Changing a nanobody one variant at a time against a DUF739 domain protein

The target was a DUF739 domain-containing protein, and the binder was a nanobody. Both are numbered sequentially along the chains shown.

Target sequence: MNYDYTNLKLLIKTRYSTFEKFADALEIGRSTLSLKLNNNAEWSQAEMSRAMKLLGISETEIDKYFFCH

Starting nanobody: QVQLVESGGGLVQPGGSLRLSCVDSRSISRGYTWNWYRQAPGKERELVAALLPNGEANYADSVKGRFTISRDNAKNTVYLQMRDLKPEDTAVYYCNLYNPEEVEETPWGQGTQVTVSS

Modelled complex:
């Protein structure tokens, strides 16, 4: 299933400047993050929870950032 | 508590321009990021522009090159200058602030309606 990460990517750039910095904060590889954002790898529940905390995403916003079509 | 007041919306023809304003009446915005979001009918609210404390501006691809975010610190006001407006820019526009230390955004105001229609 493919999701649209346009909103998430903009938020990452706005709050962390680069995907590299966000990947570092999330404690995953830069390439791993790229795969997830391009629908070539899935997010685990733990990864998604950490990303939401790092970016200040509330549970009511989860669909907008992670499950948008 | 915090009250950001959006204004400047209206009806405009395609290709037209509008300037939105967002006023921080409580003067709490020092050190915060200013955000402009929009929400079209039936869609999720989306971030369109942000102005960081260091002056860096970030834009959604859909508005890049057409919208400019700026601020007047003496008036505690942020502007969104919108040019070359298109029907798909029709939405209610909201501003809020992001506090990077608390990793939190301020609550939503009423917003200001922008309608682009021939």
């Amino acid at each position: 299933m493919n999701y649209d990460y346009t909103n998430l990517k903009l938020l990452i750039k706005t709050r962390y400047s680069t995907f590299e910095k966000f990947a570092d904060a999330l404690e995953i590889g830069r390439s791993t993050l790229s795969l997830k954002l391009n629908n070539n790898a899935e997010w685990s529940q733990a990864e998604m929870s950490r990303a939401m905390k790092l970016l200040g995403i509330s549970e009511t916003e989860i669909d907008k950032y992670f499950f948008c079509h | 508590q915090v009250q950001l007041v959006e204004s400047g919306g209206g009806l405009v023809q395609p290709g037209g321009s509008l300037r939105l304003s967002c006023v921080d009446s409580r003067s709490i915005s020092r050190g915060y990021t200013w955000n402009w979001y929009r929400q079209a009918p039936g869609k999720e609210r989306e971030l369109v522009a942000a102005l960081l404390p260091n002056g860096e501006a970030n834009y959604a691809d859909s508005v890049k090159g057409r919208f400019t975010i700026s601020r007047d610190n003496a008036k505690n006001t942020v502007y969104l200058q919108m040019r070359d407006l298109k029907p798909e820019d029709t939405a209610v526009y909201y501003c809020n602030l992001y506090n990077p230390e608390e990793v939190e955004e301020t609550p939503w105001g009423q917003g200001t309606q922008v309608t682009v229609s021939s």

The structures and outcomes described here all came from a structure prediction model, and no experiment has tested them.

The first variant was built on the starting nanobody, which served as the baseline. It put lysine in place of Leu52 and glycine in place of Val103. Leu52, in CDR2, lightly touched the target's Thr14. Val103, in CDR3, brushed the target's Lys53, Leu54, Leu55 and Gly56. Flag on this pair: possible affinity loss, by prediction, so the baseline stayed. The model gave no trustworthy pose. Glycine has no side chain to offer the leucines, which may have contributed.

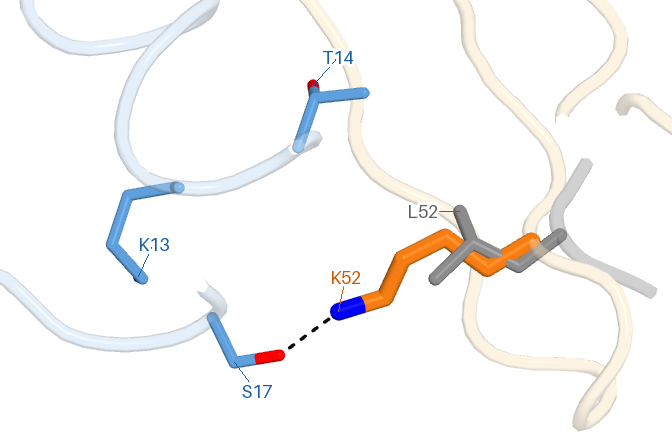
Lysine (orange) in place of the binder's Leu52 (gray), with the target's Lys13, Thr14 and Ser17 in blue. Throughout, dashed lines are the polar contacts of just the one model drawn; the text follows the consensus of the predictions, so the two can differ.

The next variant carried lysine in place of Tyr32, glutamate in place of Pro100, leucine in place of Glu102 and glutamate in place of Val103. In the baseline only Val103 met the target, lightly, at Lys53 to Gly56. Consider the four together: relative to the baseline, predicted affinity was far lower, and the baseline was kept. No reliable placement emerged. A charged glutamate probably suited the target's Leu54 and Leu55 poorly, though the other replacements may share the blame.

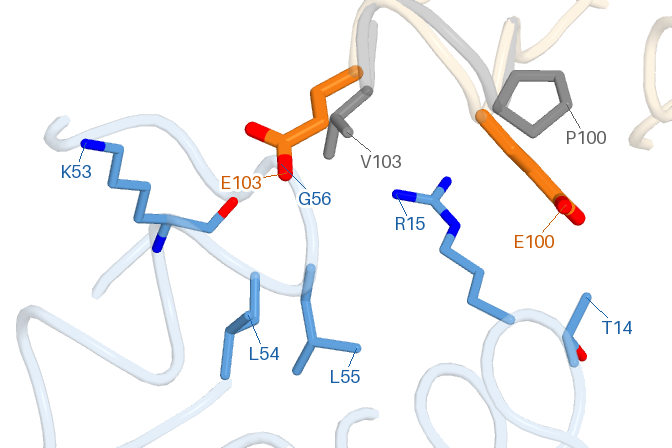
Glutamate in place of the binder's Val103 and Pro100, laid onto the earlier pose, near the target's Lys53, Leu54, Leu55 and Arg15.

Glycine in place of Tyr59 and serine in place of Tyr98 came next. Tyr59, in CDR2, grazed the target's Leu10, while Tyr98, in CDR3, lay against the target's Arg15. Our calculations indicated that this pair strongly disfavored complex formation with the target, and the baseline did not change. The model could not settle on a pose. Both replacements removed a large aromatic side chain, a likely reason for the loss.

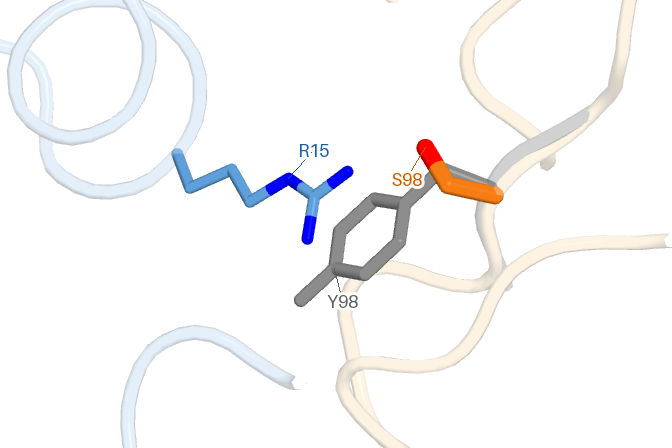
Serine in place of the binder's Tyr98, laid onto the earlier pose, beside the target's Arg15.

Another variant had lysine in place of Tyr32 and tryptophan in place of Tyr98. Tyr32 had no steady contact with the target, and Tyr98 packed against the target's Arg15. This variant's predicted engagement with the target likely remained steady, so the baseline was retained. Trp98 still covered the target's Arg15 and now reached its Leu55 and Gly56, while the binder's Ala50 settled against the target's Thr14. Those added contacts brought no predicted gain, and the model does not show why.

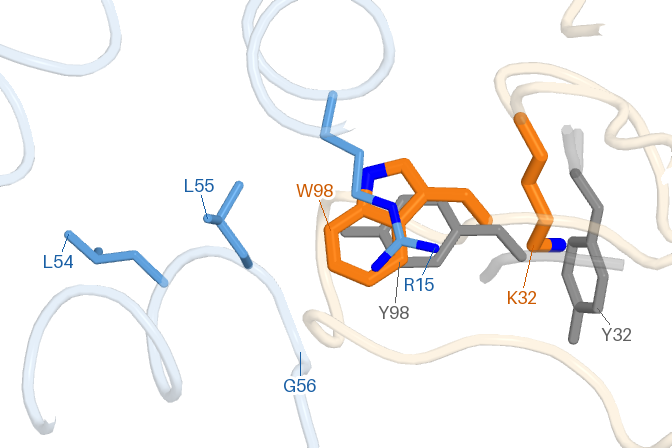
Tryptophan in place of the binder's Tyr98 and lysine in place of Tyr32, with the target's Arg15, Leu54, Leu55 and Gly56.

Three replacements followed: glycine in place of Leu52, serine in place of Asn58 and threonine in place of Val103. Leu52 touched the target's Thr14 lightly, Asn58 touched its Lys13 and Thr14, and Val103 skimmed Lys53 to Gly56. Flag on this trio: possible affinity loss, and a large one by prediction. The baseline stood. No pose could be trusted. All three side chains became smaller or more polar, which may have weakened several light contacts at once.

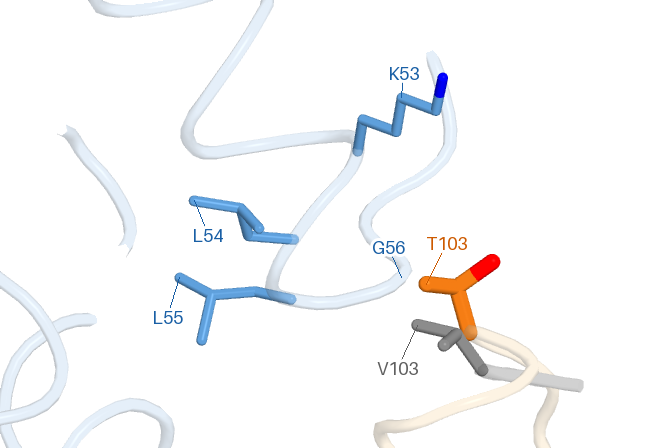
Threonine in place of the binder's Val103, near the target's Lys53, Leu54, Leu55 and Gly56.

The following variant placed threonine in place of Ala57 and arginine in place of Val103. Ala57 had no steady contact with the target, and Val103 only brushed Lys53 to Gly56. Consider the pair: relative to the baseline, predicted affinity was raised, and this variant became the new baseline. Arg103 packed against the target's Leu54, while Thr57 still touched nothing steadily. The longer side chain at 103 probably offered more surface to Leu54, though the two replacements were not separated.

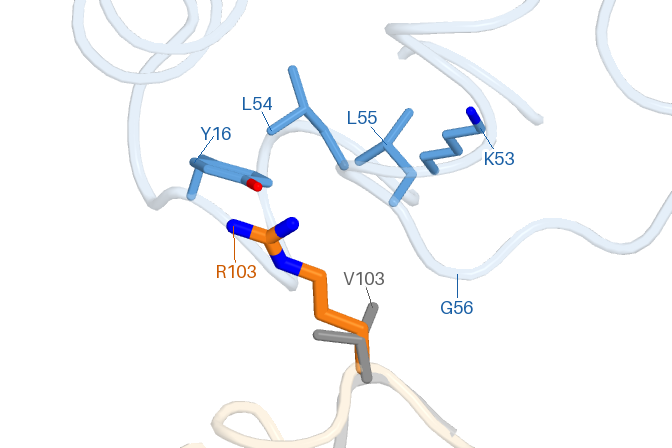
Arginine in place of the binder's Val103, near the target's Tyr16, Lys53, Leu54 and Leu55.

On that baseline, one variant carried arginine in place of Leu52, tryptophan in place of Tyr98 and leucine in place of Arg103. The old residues met the target's Thr14, Arg15 and Leu54 respectively. Our calculations indicated that the trio strongly disfavored complex formation with the target, and the baseline held. With no dependable pose, there were no new contacts to explain the result.

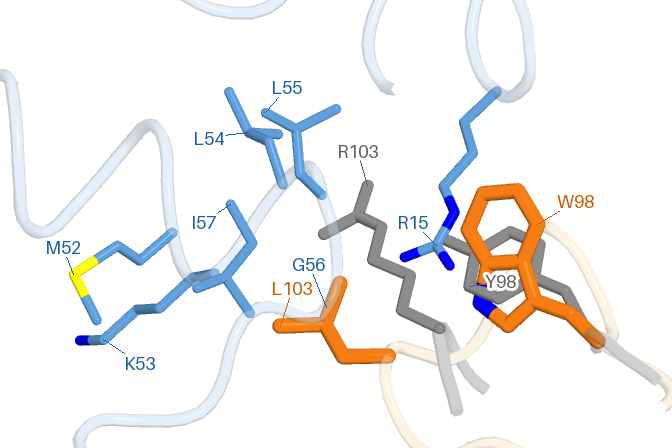
Leucine in place of the binder's Arg103 and tryptophan in place of Tyr98, laid onto the earlier pose, near the target's Arg15, Leu54 and Leu55.

Histidine in place of Glu56, glutamate in place of Asn58 and tryptophan in place of Glu105 were tried together. Glu56 had no steady contact. Asn58 lightly touched the target's Leu10, Lys13 and Thr14. Glu105 packed on the target's Arg15 and formed a salt bridge with it, although it also sat near the like-charged Glu61 of the target. The variant's predicted engagement with the target likely faded sharply, so the baseline remained. No firm pose appeared. Tryptophan cannot form that salt bridge, a plausible part of the loss.

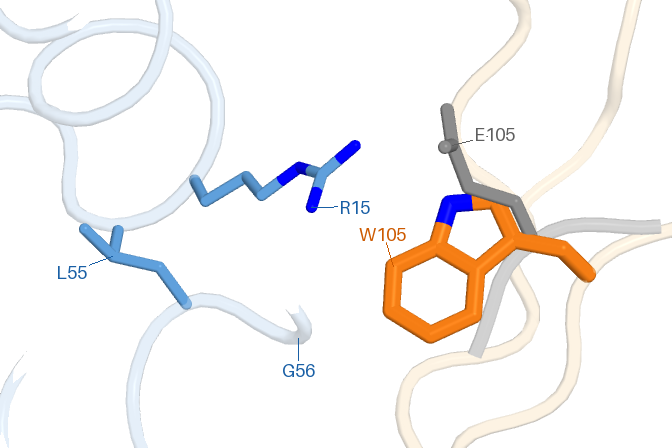
Tryptophan in place of the binder's Glu105, laid onto the earlier pose, near the target's Arg15, Leu55 and Gly56.

A two-residue variant put arginine in place of Leu52 and valine in place of Glu56. Leu52 lightly touched the target's Thr14, and Glu56 touched nothing steadily. Flag on this pair: possible affinity loss, by prediction, and the baseline was unchanged. Arg52 made light contact with the target's Thr14, Arg15 and Ser17, while Val56 made none. The contacts alone do not explain the loss.

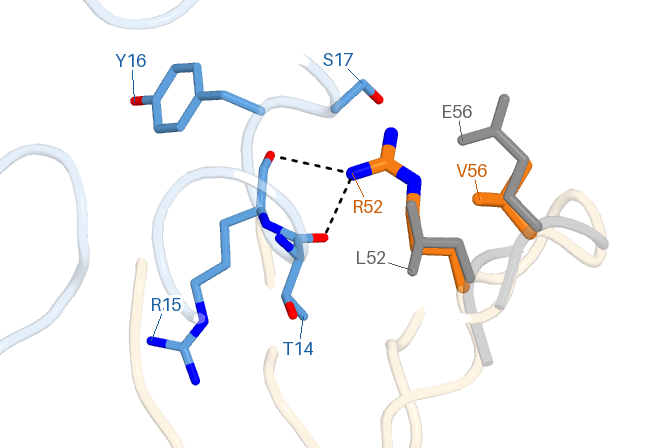
Arginine in place of the binder's Leu52 and valine in place of Glu56, near the target's Thr14, Arg15 and Ser17.

Next were histidine in place of Leu52, threonine in place of Asn58 and leucine in place of Arg103. Leu52 and Asn58 lightly touched the target around Thr14, and Arg103 packed on its Leu54. Consider the three: relative to the baseline, predicted affinity was far lower, so nothing was carried forward. The model offered no steady arrangement, and the cause cannot be assigned to one position.

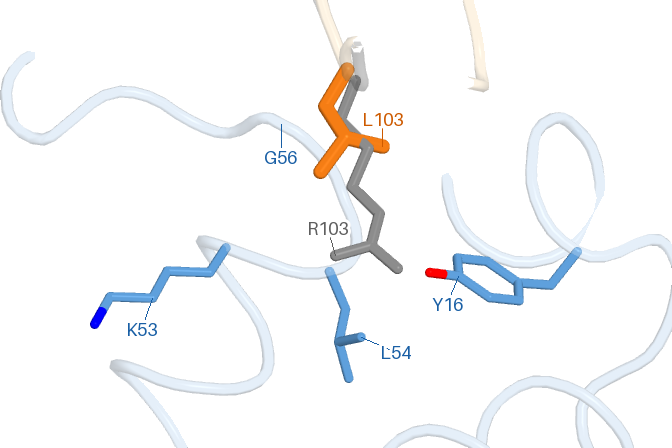
Leucine in place of the binder's Arg103, laid onto the earlier pose, near the target's Tyr16, Lys53 and Leu54.

Four replacements came together here: leucine in place of Ala50, phenylalanine in place of Leu52, arginine in place of Tyr59 and asparagine in place of Tyr98. Ala50 and Leu52 grazed the target's Thr14, Tyr59 its Leu10, and Tyr98 packed on its Arg15. Our calculations indicated that the set strongly disfavored complex formation with the target, leaving the baseline in place. No pose was convincing. Bulkier residues at 50 and 52 may have crowded Thr14, and asparagine gave up the aromatic ring at 98.

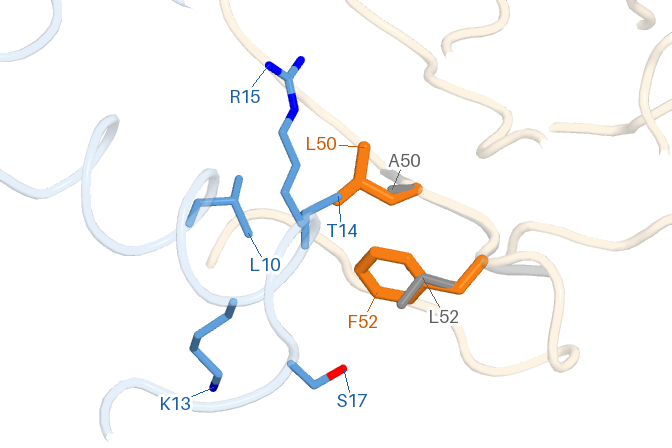
Phenylalanine in place of the binder's Leu52 and leucine in place of Ala50, laid onto the earlier pose, near the target's Leu10, Lys13 and Thr14.

Another set combined aspartate in place of Asn58, lysine in place of Tyr98, phenylalanine in place of Arg103 and aspartate in place of Glu105. The old residues touched the target's Lys13 region, Arg15, Leu54 and, through the salt bridge, Arg15 again. The variant's predicted engagement with the target likely faded sharply, and the baseline persisted. The pose was unreliable. Lysine near Arg15 set like charges together, a probable contributor.

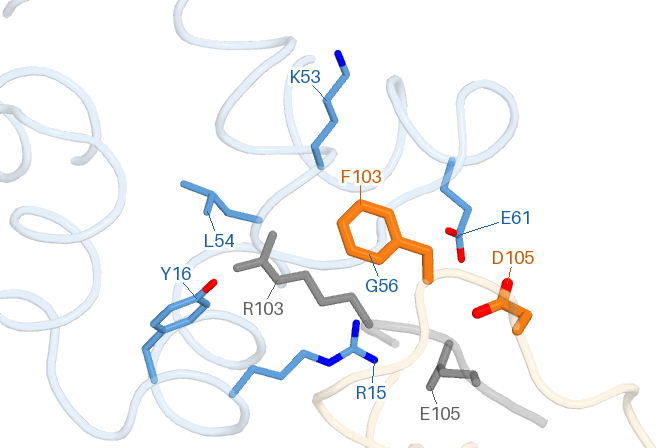
Phenylalanine in place of the binder's Arg103 and aspartate in place of Glu105, laid onto the earlier pose, near the target's Arg15, Leu54 and Glu61.

Then alanine replaced Thr57 and leucine replaced Glu102. Neither old residue held a steady contact with the target. Flag on this pair: possible no-op for affinity, by prediction, so the baseline stayed. Neither new residue gained a steady contact, which fits the small effect.

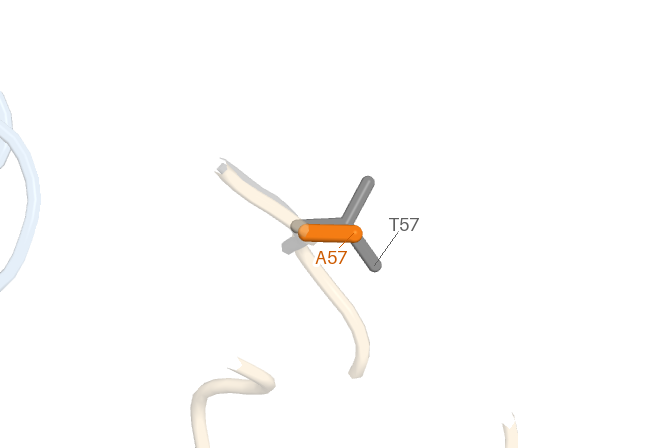
Alanine in place of the binder's Thr57, with no target residue close enough to be drawn.

Alanine in place of Thr33, serine in place of Ala50 and arginine in place of Tyr98 made the next variant. Thr33 and Ala50 lightly touched the target's Thr14, and Tyr98 packed on its Arg15. Consider these three: relative to the baseline, predicted affinity was far lower, and the baseline was kept. No pose held up. Arginine facing Arg15 probably brought charge repulsion.

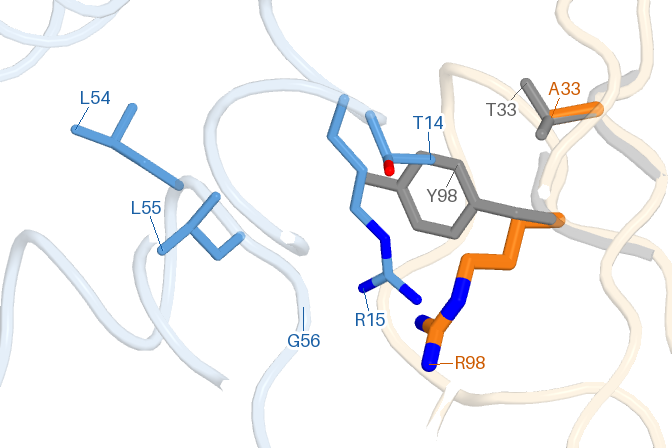
Arginine in place of the binder's Tyr98 and alanine in place of Thr33, laid onto the earlier pose, near the target's Thr14, Arg15 and Leu55.

The next trio was leucine in place of Glu56, isoleucine in place of Tyr59 and tyrosine in place of Arg103. Glu56 had no steady contact, Tyr59 grazed the target's Leu10, and Arg103 packed on its Leu54. Our calculations indicated that the trio strongly disfavored complex formation with the target, and the baseline continued. Without a credible pose, the contacts give no reason.

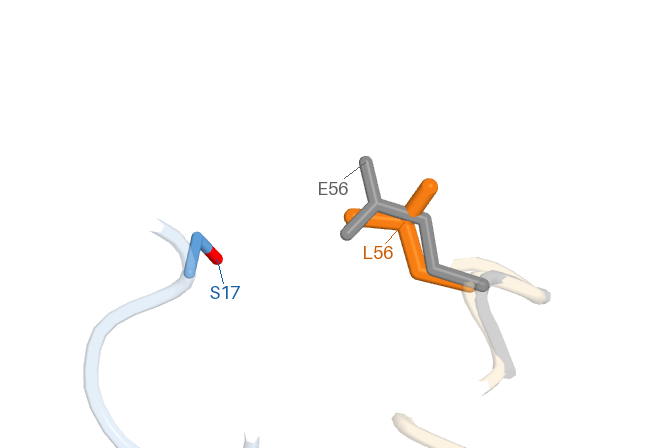
Leucine in place of the binder's Glu56, laid onto the earlier pose, near the target's Ser17.

Serine in place of Glu56, asparagine in place of Tyr59, valine in place of Tyr98 and alanine in place of Arg103 followed. The last three had met the target's Leu10, Arg15 and Leu54; Glu56 had no steady contact. The variant's predicted engagement with the target likely faded sharply, so the baseline was not replaced. Again the pose was uncertain. Three large side chains had become smaller, which probably cost contact surface.

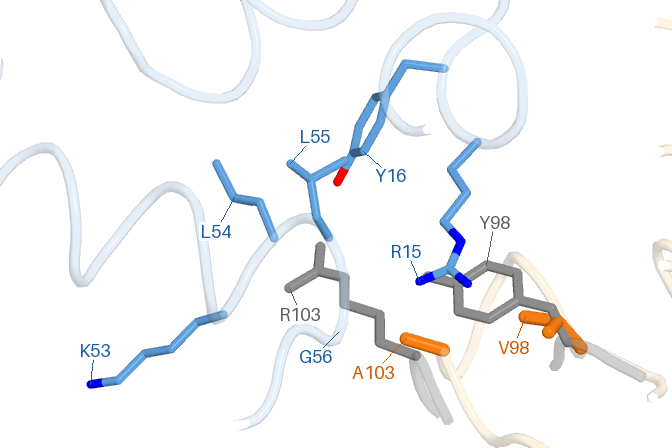
Alanine in place of the binder's Arg103 and valine in place of Tyr98, laid onto the earlier pose, near the target's Arg15, Leu54 and Leu55.

One variant joined arginine in place of Leu52, tryptophan in place of Tyr98 and threonine in place of Glu102. Leu52 lightly touched the target's Thr14, Tyr98 packed on its Arg15, and Glu102 had no steady contact. Flag on this trio: possible affinity gain, and a large one by prediction. It became the new baseline. Arg52's side chain hydrogen-bonded to the target's backbone at Thr14 and Arg15, and Trp98 covered Arg15, Leu55 and Gly56. Elsewhere, the binder's Tyr37 hydrogen-bonded to Arg15, Glu56 to Ser17, and Asn58 packed on Lys13. Arginine's added hydrogen-bonding ability plausibly helped, but the trio was not separated.

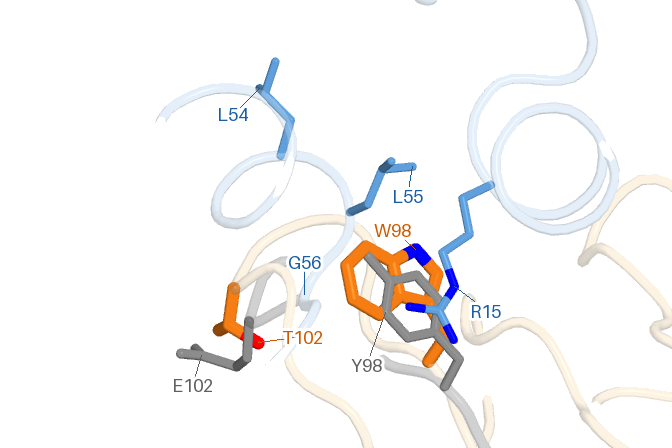
Tryptophan in place of the binder's Tyr98 and threonine in place of Glu102, near the target's Arg15, Leu55 and Gly56.

From there, a variant took aspartate in place of Asn54, aspartate in place of Asn99, leucine in place of Arg103 and arginine in place of Glu104. Only Arg103 had a steady contact, with the target's Leu54. Consider the four: relative to the baseline, predicted affinity was raised, and all four were carried forward. Leu103 still packed on Leu54, and the binder's Arg52 now also packed on Thr14 and Ser17. Its Glu105 no longer sat close to the target's Glu61, so eased repulsion may have helped. No single replacement can be credited.

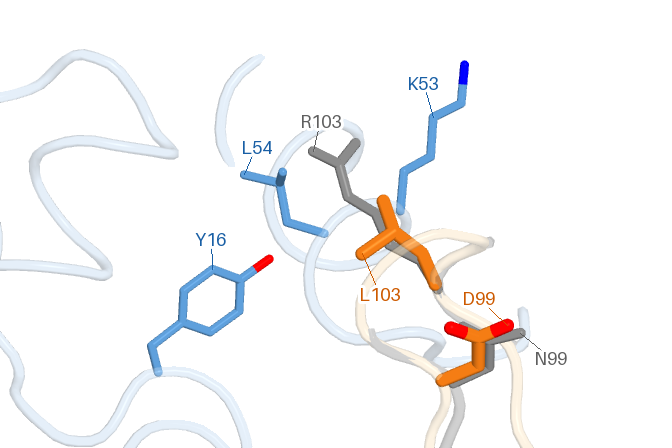
Leucine in place of the binder's Arg103 and aspartate in place of Asn99, near the target's Tyr16, Lys53 and Leu54.

The last variant put leucine in place of Thr102 and arginine in place of Leu103. Thr102 had no steady contact, and Leu103 packed on the target's Leu54. Our calculations indicated that the pair was neutral toward complex formation with the target, so the baseline stood. Arg103 also packed on Leu54, which may explain the similar result.

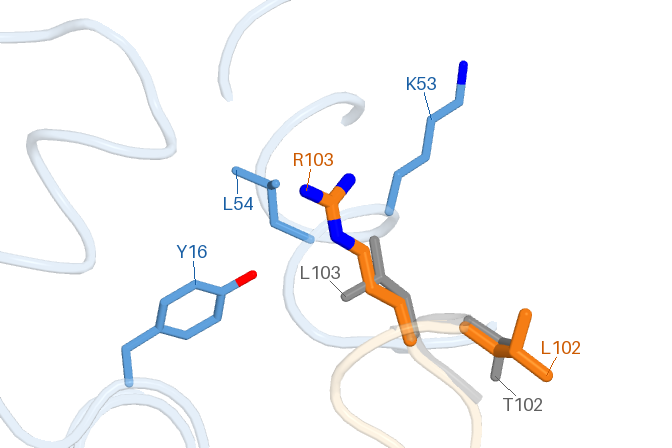
Arginine in place of the binder's Leu103 and leucine in place of Thr102, near the target's Tyr16, Lys53 and Leu54.

The best design overall was therefore the baseline with Asp54, Asp99, Leu103 and Arg104, predicted to bind far better than the start.

Final nanobody: QVQLVESGGGLVQPGGSLRLSCVDSRSISRGYTWNWYRQAPGKERELVAALRPDGETNYADSVKGRFTISRDNAKNTVYLQMRDLKPEDTAVYYCNLWDPETLRETPWGQGTQVTVSS

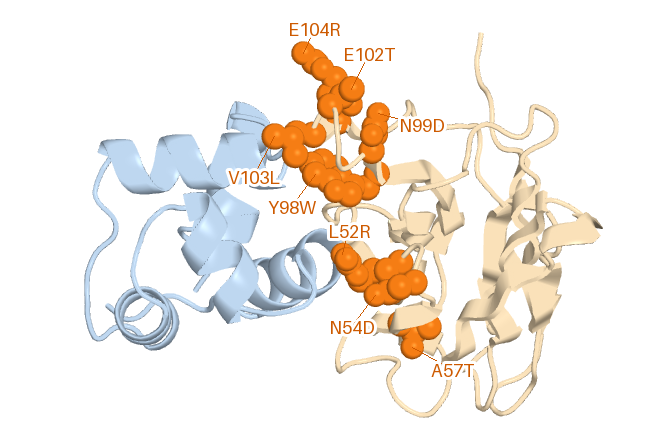
The whole final complex, with the target in pale blue, the binder in pale orange and the side chains that differ from the start as orange spheres.

For this target, the predictions favor a large aromatic residue at binder position 98, against the target's Arg15. Tryptophan also reached Leu55 and Gly56, yet it did not guarantee a gain. Small, polar, positively charged or merely aliphatic replacements there all appeared in far weaker variants, always with other changes. At position 105, the predictions favor keeping glutamate for its salt bridge with Arg15.

At position 52, arginine appeared to work in the right company: it accompanied losses as well as the largest gain. In the final design it hydrogen-bonded to the backbone of Thr14 and Arg15, while Glu56 hydrogen-bonded to Ser17. Keeping that glutamate alongside Arg52 is a reasonable, unproven preference. Position 103 needs a side chain that packs on Leu54; arginine and leucine both could, but leucine also appeared in failed combinations. Glycine, alanine, threonine and glutamate there all accompanied predicted losses.

The predictions also favor leaving Ala50, Asn58 and Tyr59 alone, since every variant that changed them fell far behind, though never through one change alone. Framework residues Tyr37, Arg45 and Leu47 also contacted the target in the final model but were never varied, so their tolerance for change remains unknown.